Side-chain changes in a minibinder for a bacterial phosphatase domain

The target is a protein from an Acidobacteriota bacterium that contains a tyrosine-specific protein phosphatase domain. The site is made mostly of loops, with exposed hydrophobic side chains, several acidic residues and an arginine at either end.

Target sequence: MLFDYDEIIPGRLCVGTFVRPEDVRHLEDIGTTCIVSLQTDDDLAAYGVSLGDVLRACRGAGIEHRRVSTPDFDRAALAVKLPLCVAEVEAAIAPKSARVYLHCTAGINRSPTTAAAFLIRSRGYTAQEAYVYVVSRRDCEPYLEILERYEKILKGIL

The starting design is a 79-residue minibinder: QKPPEDWSPEERERYFLQIFVRNFARKAAIRNGLLPDDPSSSLSSLSDEDIEFLYSEFKEKAPGTPVSFEEFKSILRNA

This is the structural model for those sequences.
Amino acid sequence: MLFDYDEIIPGRLCVGTFVRPEDVRHLEDIGTTCIVSLQTDDDLAAYGVSLGDVLRACRGAGIEHRRVSTPDFDRAALAVKLPLCVAEVEAAIAPKSARVYLHCTAGINRSPTTAAAFLIRSRGYTAQEAYVYVVSRRDCEPYLEILERYEKILKGIL
Amino acid sequence: QKPPEDWSPEERERYFLQIFVRNFARKAAIRNGLLPDDPSSSLSSLSDEDIEFLYSEFKEKAPGTPVSFEEFKSILRNA
Repeated sequence: MLFDYDEIIPGRLCVGTFVRPEDVRHLEDIGTTCIVSLQTDDDLAAYGVSLGDVLRACRGAGIEHRRVSTPDFDRAALAVKLPLCVAEVEAAIAPKSARVYLHCTAGINRSPTTAAAFLIRSRGYTAQEAYVYVVSRRDCEPYLEILERYEKILKGIL
Repeated sequence: QKPPEDWSPEERERYFLQIFVRNFARKAAIRNGLLPDDPSSSLSSLSDEDIEFLYSEFKEKAPGTPVSFEEFKSILRNA
């Protein structure tokens, strides 16, 4: 799988594919301050990624690394963890100089859903507006039904 | 249409392959002036000659990805 990403919020938030130790140099070069990974240990193992080597590369580049494990292809598990995933993005992006790289394995479902959820909570988007915006920035498939549920939870409806 | 939780490993691989091919092809087409950088532009409108060029780029950049030209073309035509 090629290293591939798109800016969701220009200058502030990217969404993309998983990070190998050799990809960290590129993330440093584009000004990344924090990586937020949604990968589980199983996701890392599937592509032979050493988390220890990624963490060492991040320390050498001055890049913070945060991880919230969310199982791939498990919408219920993602829905349960989504508030925590958004909280980590909020913490990572809070400094005005921050540039966040948010990823899962493929950058198609879990991290685009989290990016859209961040827009709902922190930028006042509806679930549908956030979905449409994220897919306009990256060819990806956020889980709209999870985003709609998340919006209802934030509004106190669920 | 099955929920993603019920997909086989093969269905999951096929799903990711299709999206990976589309992402690669769109970015390569824009970079090479074959498609405008516009969300409304469609990969399915590319000529067969442009698709052949994009496939040659794909095989060069992702040689370990087992996609035939016919599969690649089908993915782009159905995008």

All structures and outcomes here are computed, and none has been checked by experiment.

The binder's opening loop meets target Phe73 and Arg75, and its first helix runs past target Ile108, Glu141 and Asp139 to the target's N-terminal residues. Each variant changes the running best, which at first is the starting design.

How does Lys27→Ser alter the way the binder recognises the target? Result: Predicted recognition worsens sharply. From the first helix, Lys27 forms salt bridges with target Asp4 and Asp6 and a hydrogen bond to the backbone of target Tyr5. The variant has no reliable placement on the target, probably because a short, neutral serine cannot replace those interactions.

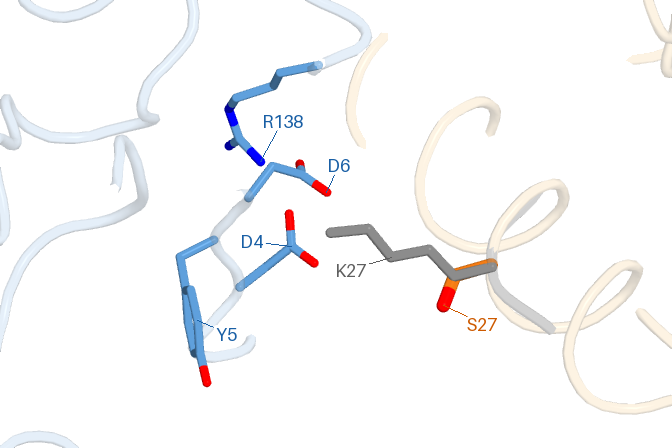
Lys27→Ser is overlaid on the earlier pose, with the old side chain gray, the new one orange and target Asp4, Tyr5, Asp6 and Arg138 blue. These views use one predicted model apiece and draw its polar contacts as dashes; only those that persist from model to model count as bonds in the text.

Does Lys27→Arg make this a better binder? Result: No, it is predicted to be far worse. The positive charge stays, yet the binding pose becomes uncertain. Arginine's broad tip may fit poorly between target Asp4 and Asp6, especially with the target's own Arg138 nearby.

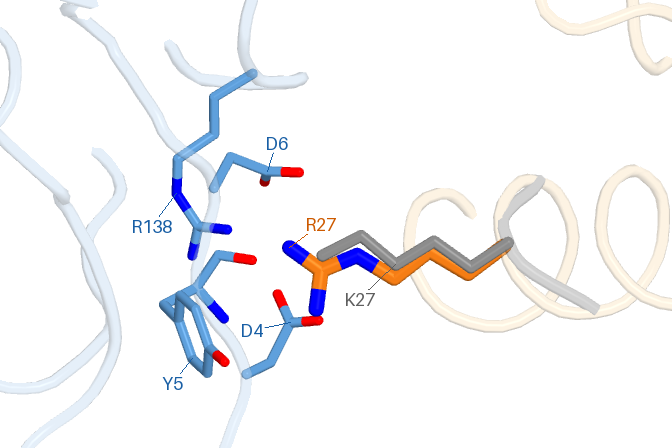
Lys27→Arg is overlaid on the earlier pose beside target Asp4, Tyr5, Asp6 and Arg138.

Could Phe16→Ile give the binder a tighter hold? Result: Yes, a tighter hold is predicted, and this becomes the running best. At this helix position, phenylalanine touches target Phe73, Ala106 and Ile108, and isoleucine gives up only Ala106. Binder Arg22 now leans on target Asp139, and binder Asn23 moves its hydrogen bond from the Asp139 backbone to target Asp4. A smaller hydrophobic group may let the helix settle more comfortably.

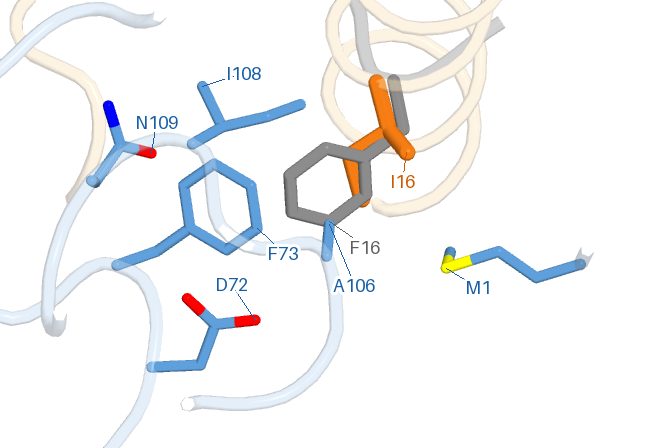
Phe16→Ile is shown with target residues including Phe73, Ala106 and Ile108.

How does Glu5→Asp affect recognition? Result: Predicted recognition is much poorer. In the opening loop, Glu5 lies against target Arg75, pairs with its charge and hydrogen-bonds to its backbone. Aspartate is one carbon shorter, so reach may matter, but the variant's pose is too uncertain to tell.

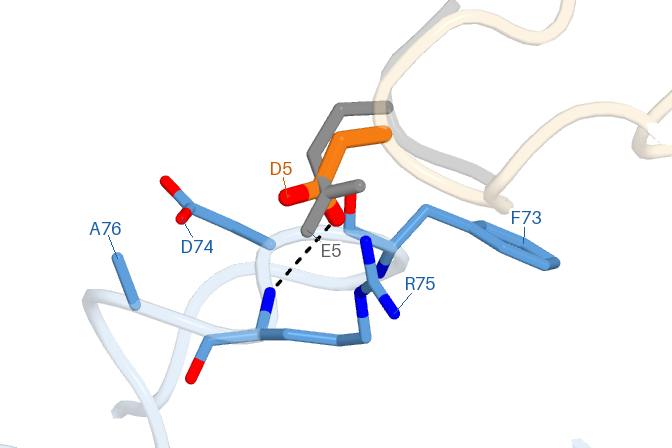
Glu5→Asp is shown beside target Phe73, Asp74, Arg75 and Ala76.

Do Arg12→Lys and Ile16→Val together make a better binder? Result: Yes, the prediction improves, and both changes enter the running best. In the helix, Lys12 rests on target Phe73 as arginine did, while Val16 leaves Phe73 and keeps target Ile108. These contacts do not explain the gain, and neither change can be credited alone.

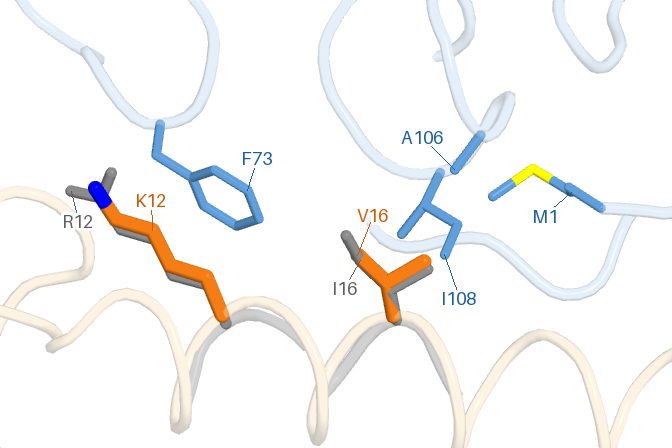
Arg12→Lys and Ile16→Val appear with target Met1, Phe73, Ala106 and Ile108.

Could Glu5→Asp tighten the hold of this updated design? Result: No, the modelled hold is far looser. Aspartate keeps the salt bridge and backbone hydrogen bond to target Arg75. However, it no longer sits snugly against target Asp74, whose like charge remains close, and binder Pro4 loses Arg75. The shorter side chain may preserve its bonds at the cost of the loop's fit.

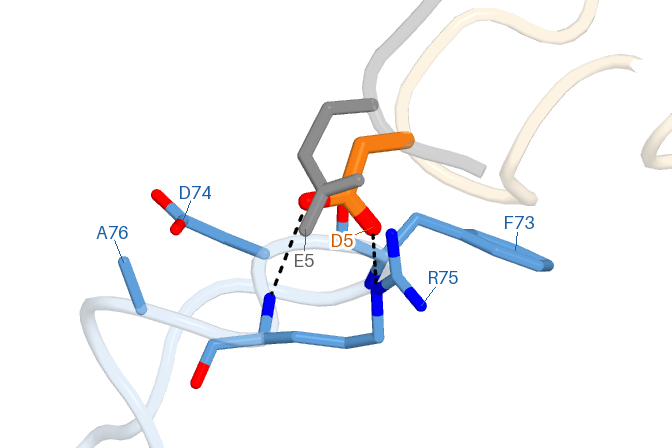
Glu5→Asp is drawn with target Phe73, Asp74, Arg75 and Ala76.

What does Glu5→Ile do to recognition? Result: Predicted recognition falls steeply. Isoleucine removes the like-charge encounter with target Asp74, but it cannot form a salt bridge with target Arg75. No dependable pose emerges, suggesting that the attraction is worth more than the repulsion costs.

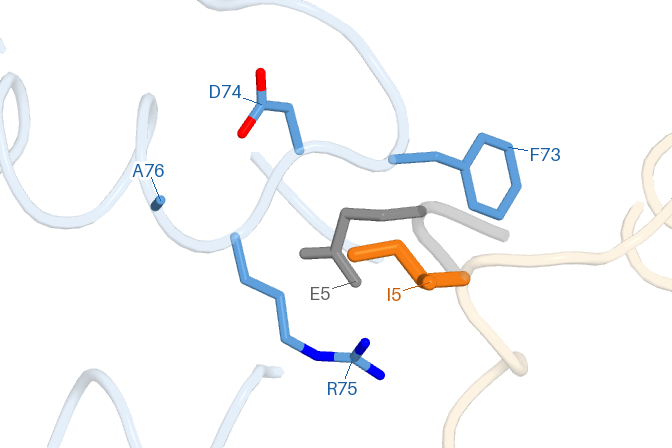
Glu5→Ile is shown near target Asp74 and Arg75.

Does Trp7→Ala improve the binder? Result: No, it is computed to be far worse. This loop tryptophan lies on target Phe73, whereas alanine makes no lasting contact. Binder Pro4, Ile19 and Asn23 also lose their respective contacts with target Arg75, Glu141 and Asp4, while binder Lys2 picks up target Asn109, Glu141 and Tyr143. Such widespread shifts suggest that the large ring helps position the binder.

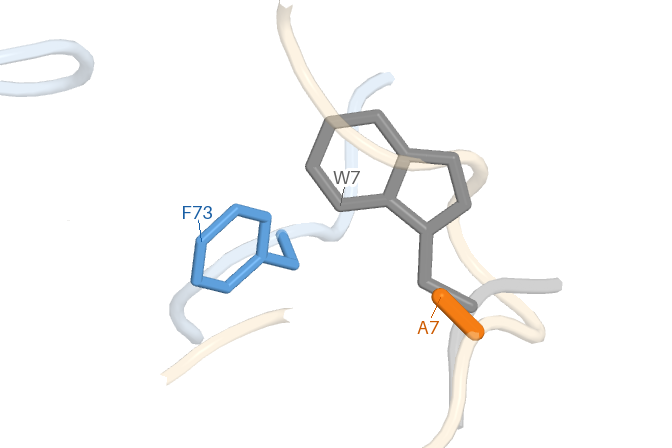
Trp7→Ala is shown beside target Phe73.

Could Glu5→Ala with Phe24→Trp give a tighter hold? Result: No, a looser hold is expected. Ala5 loses the interactions with target Asp74 and Arg75, while Trp24 in the helix touches target Leu2 as phenylalanine did. Binder Arg22 loses its salt bridge to target Glu141, and binder Asn23 switches from target Asp4 back to the Asp139 backbone. Losing glutamate is a plausible cause, but the two effects cannot be separated.

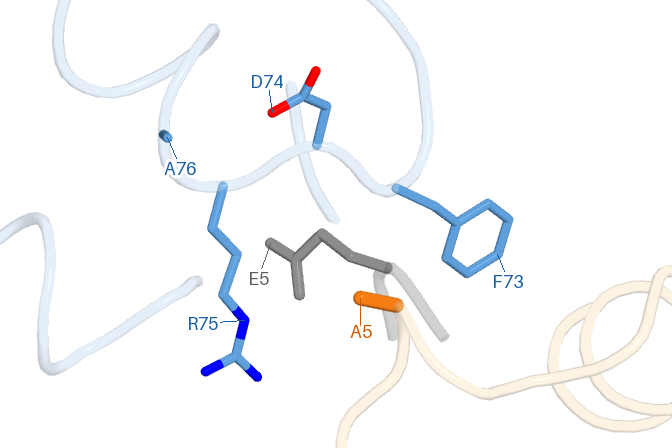
Glu5→Ala appears with target Phe73, Asp74, Arg75 and Ala76.

How do Glu5→Asp and Asn23→Ile alter recognition? Result: Predicted recognition worsens greatly. One change shortens the acid facing target Arg75, and the other removes the helix amide that hydrogen-bonds to target Asp4. The binder cannot be placed with confidence. Since Glu5→Asp is damaging alone, the effect of Ile23 remains unknown.

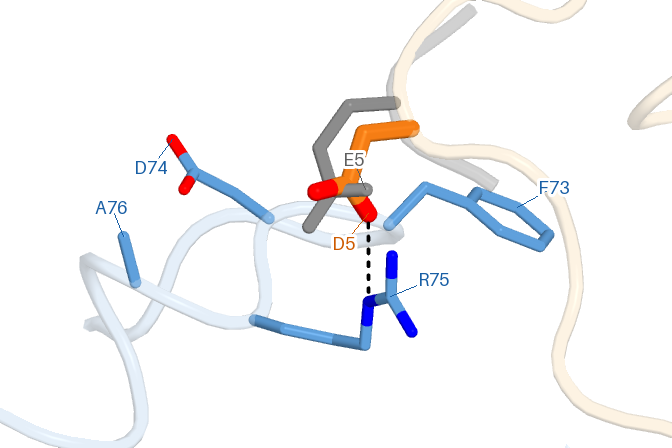
Glu5→Asp is shown near target Asp74 and Arg75.

Does Arg22→Asn make this a better binder? Result: No, a much worse one is predicted. Arg22 extends from the helix, lying along target Asp139 and forming salt bridges with it and target Glu141. Asparagine only grazes Asp139, so this acidic loop appears to favor a long, positive partner.

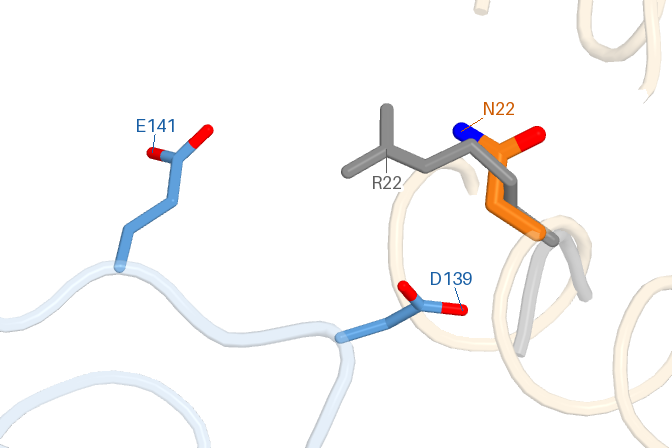
Arg22→Asn is shown with target Asp139 and Glu141.

Could Glu5→Pro strengthen the hold? Result: No, the predicted hold is much weaker, with no well-defined pose. Proline offers no charge to target Arg75, and its rigid ring may also reshape the binder's loop.

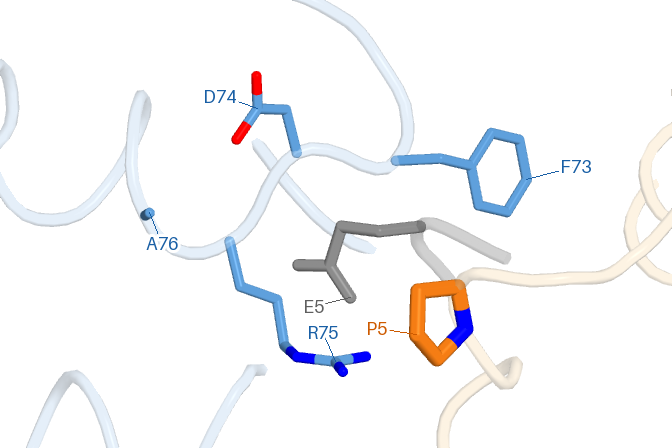
Glu5→Pro is drawn beside target Phe73, Asp74, Arg75 and Ala76.

How does Asn23→Tyr change recognition? Result: Modelled recognition deteriorates sharply. Asn23 hydrogen-bonds to target Asp4 while nestling against target Asp139. Tyrosine may be too bulky for this polar space, though there is no trustworthy pose to confirm it.

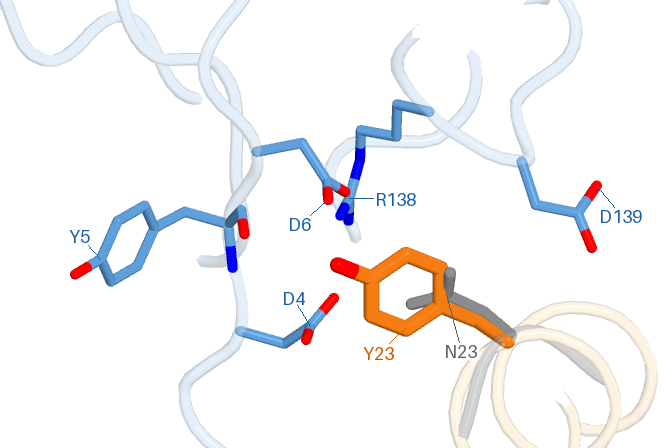
Asn23→Tyr is overlaid on the earlier pose among target Asp4, Tyr5, Asp6, Arg138 and Asp139.

Does Ile19→Phe make a better binder? Result: Yes, it is predicted to be far better and becomes the running best. In mid-helix, isoleucine contacts target Ile108 and Glu141, and phenylalanine extends that coverage to Asp139 and Cys140. Binder Asn23 regains its hydrogen bond to the Asp139 backbone, and binder Lys27 settles against target Asp4. Target Glu141 loses its hydrogen bond and packing with binder Tyr15 and its salt bridge with binder Arg22, but the ring's broader fit seems to outweigh those losses.

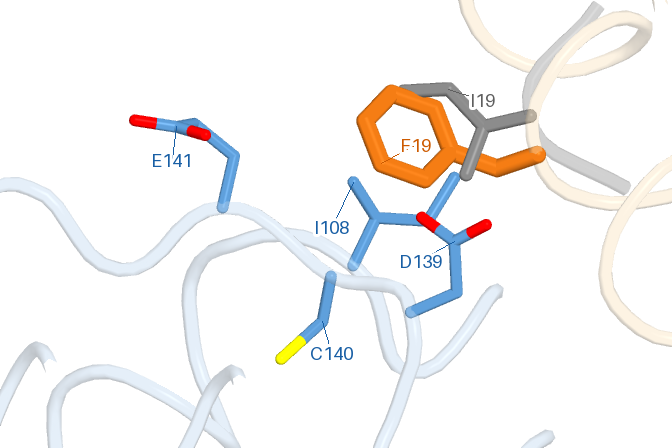
Ile19→Phe is shown with target Ile108, Asp139, Cys140 and Glu141.

Could Tyr15→Lys give a tighter hold? Result: No, the computed hold is far looser. From the helix, Tyr15 presses against target Phe73 and Ile108 and hydrogen-bonds to target Asn109. Lysine trades all this for a salt bridge with target Glu141, and binder Val16 loses Ile108. Binder Pro4 gains Phe73 and binder Lys27 bonds to the backbone of target Tyr5, but these apparently cannot make up for the ring.

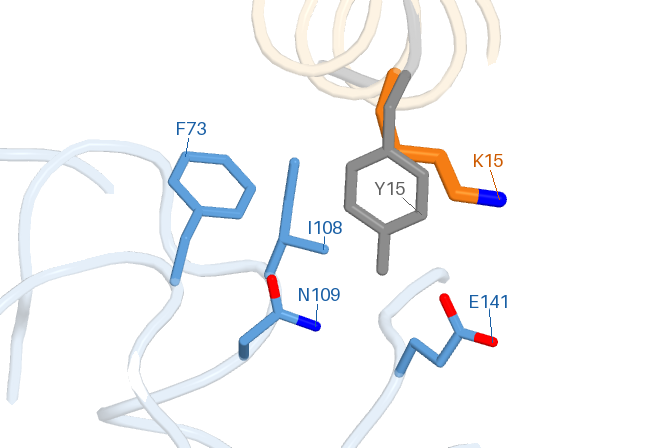
Tyr15→Lys appears with target Phe73, Ile108, Asn109 and Glu141.

How does Tyr15→Arg alter recognition? Result: Predicted recognition worsens. Arginine also exchanges tyrosine's contacts for a salt bridge with target Glu141, and binder Pro4 again reaches target Phe73. Binder Val16 keeps target Ile108 this time, which may explain why the setback is smaller than with lysine.

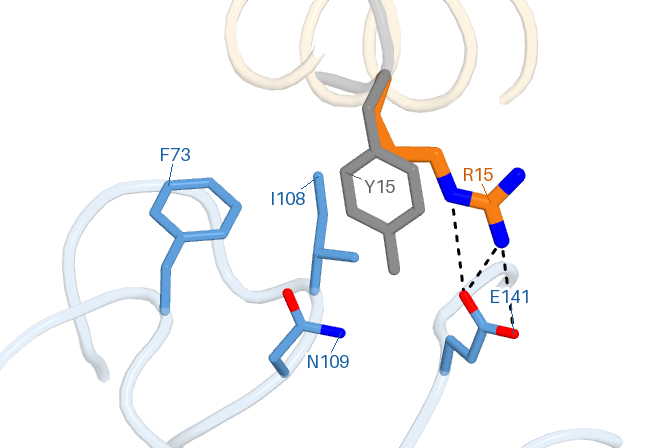
Tyr15→Arg is shown with target Phe73, Ile108, Asn109 and Glu141.

The best design overall carries Arg12→Lys, Phe16→Val and Ile19→Phe. It has a confidently modelled interface and is predicted to be far better than the start.

Final sequence: QKPPEDWSPEEKERYVLQFFVRNFARKAAIRNGLLPDDPSSSLSSLSDEDIEFLYSEFKEKAPGTPVSFEEFKSILRNA

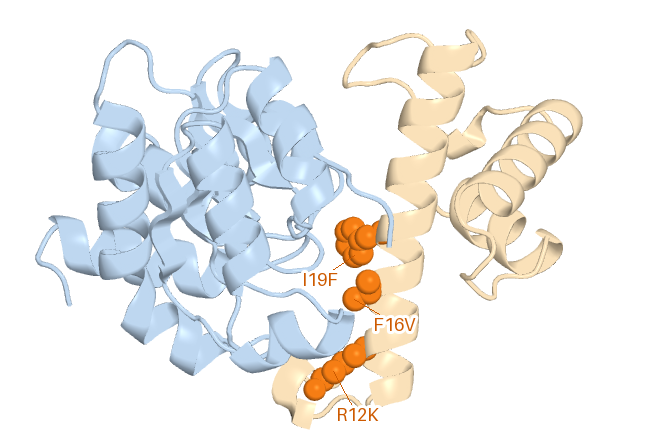
The final complex shows the target in pale blue and the binder in pale orange, with side chains that differ from the start as orange spheres.

For this target, the predictions favor a hydrophobic centre flanked by closely fitted charges. In the centre, that means binder Trp7 and Tyr15 on target Phe73, and a phenylalanine at binder position 19 spanning target Ile108 and the Asp139 to Glu141 loop. Binder position 16 does better with a smaller, branched side chain, although valine is tested only alongside Lys12. Binder Phe20 and Phe24 cover the target's N-terminus, but no variant isolates their contribution.

Around that centre, the predictions favor binder Glu5 for target Arg75, binder Arg22 and a compact, polar Asn23 for target Asp139, and binder Lys27 for target Asp4 and Asp6. They argue against trimming binder positions 7, 22 or 27, putting a bulky ring at 23, removing the acid at 5, or trading Tyr15 for a salt bridge. Even changes that preserve charge fare poorly at binder positions 5 and 27, where length and shape appear to matter too.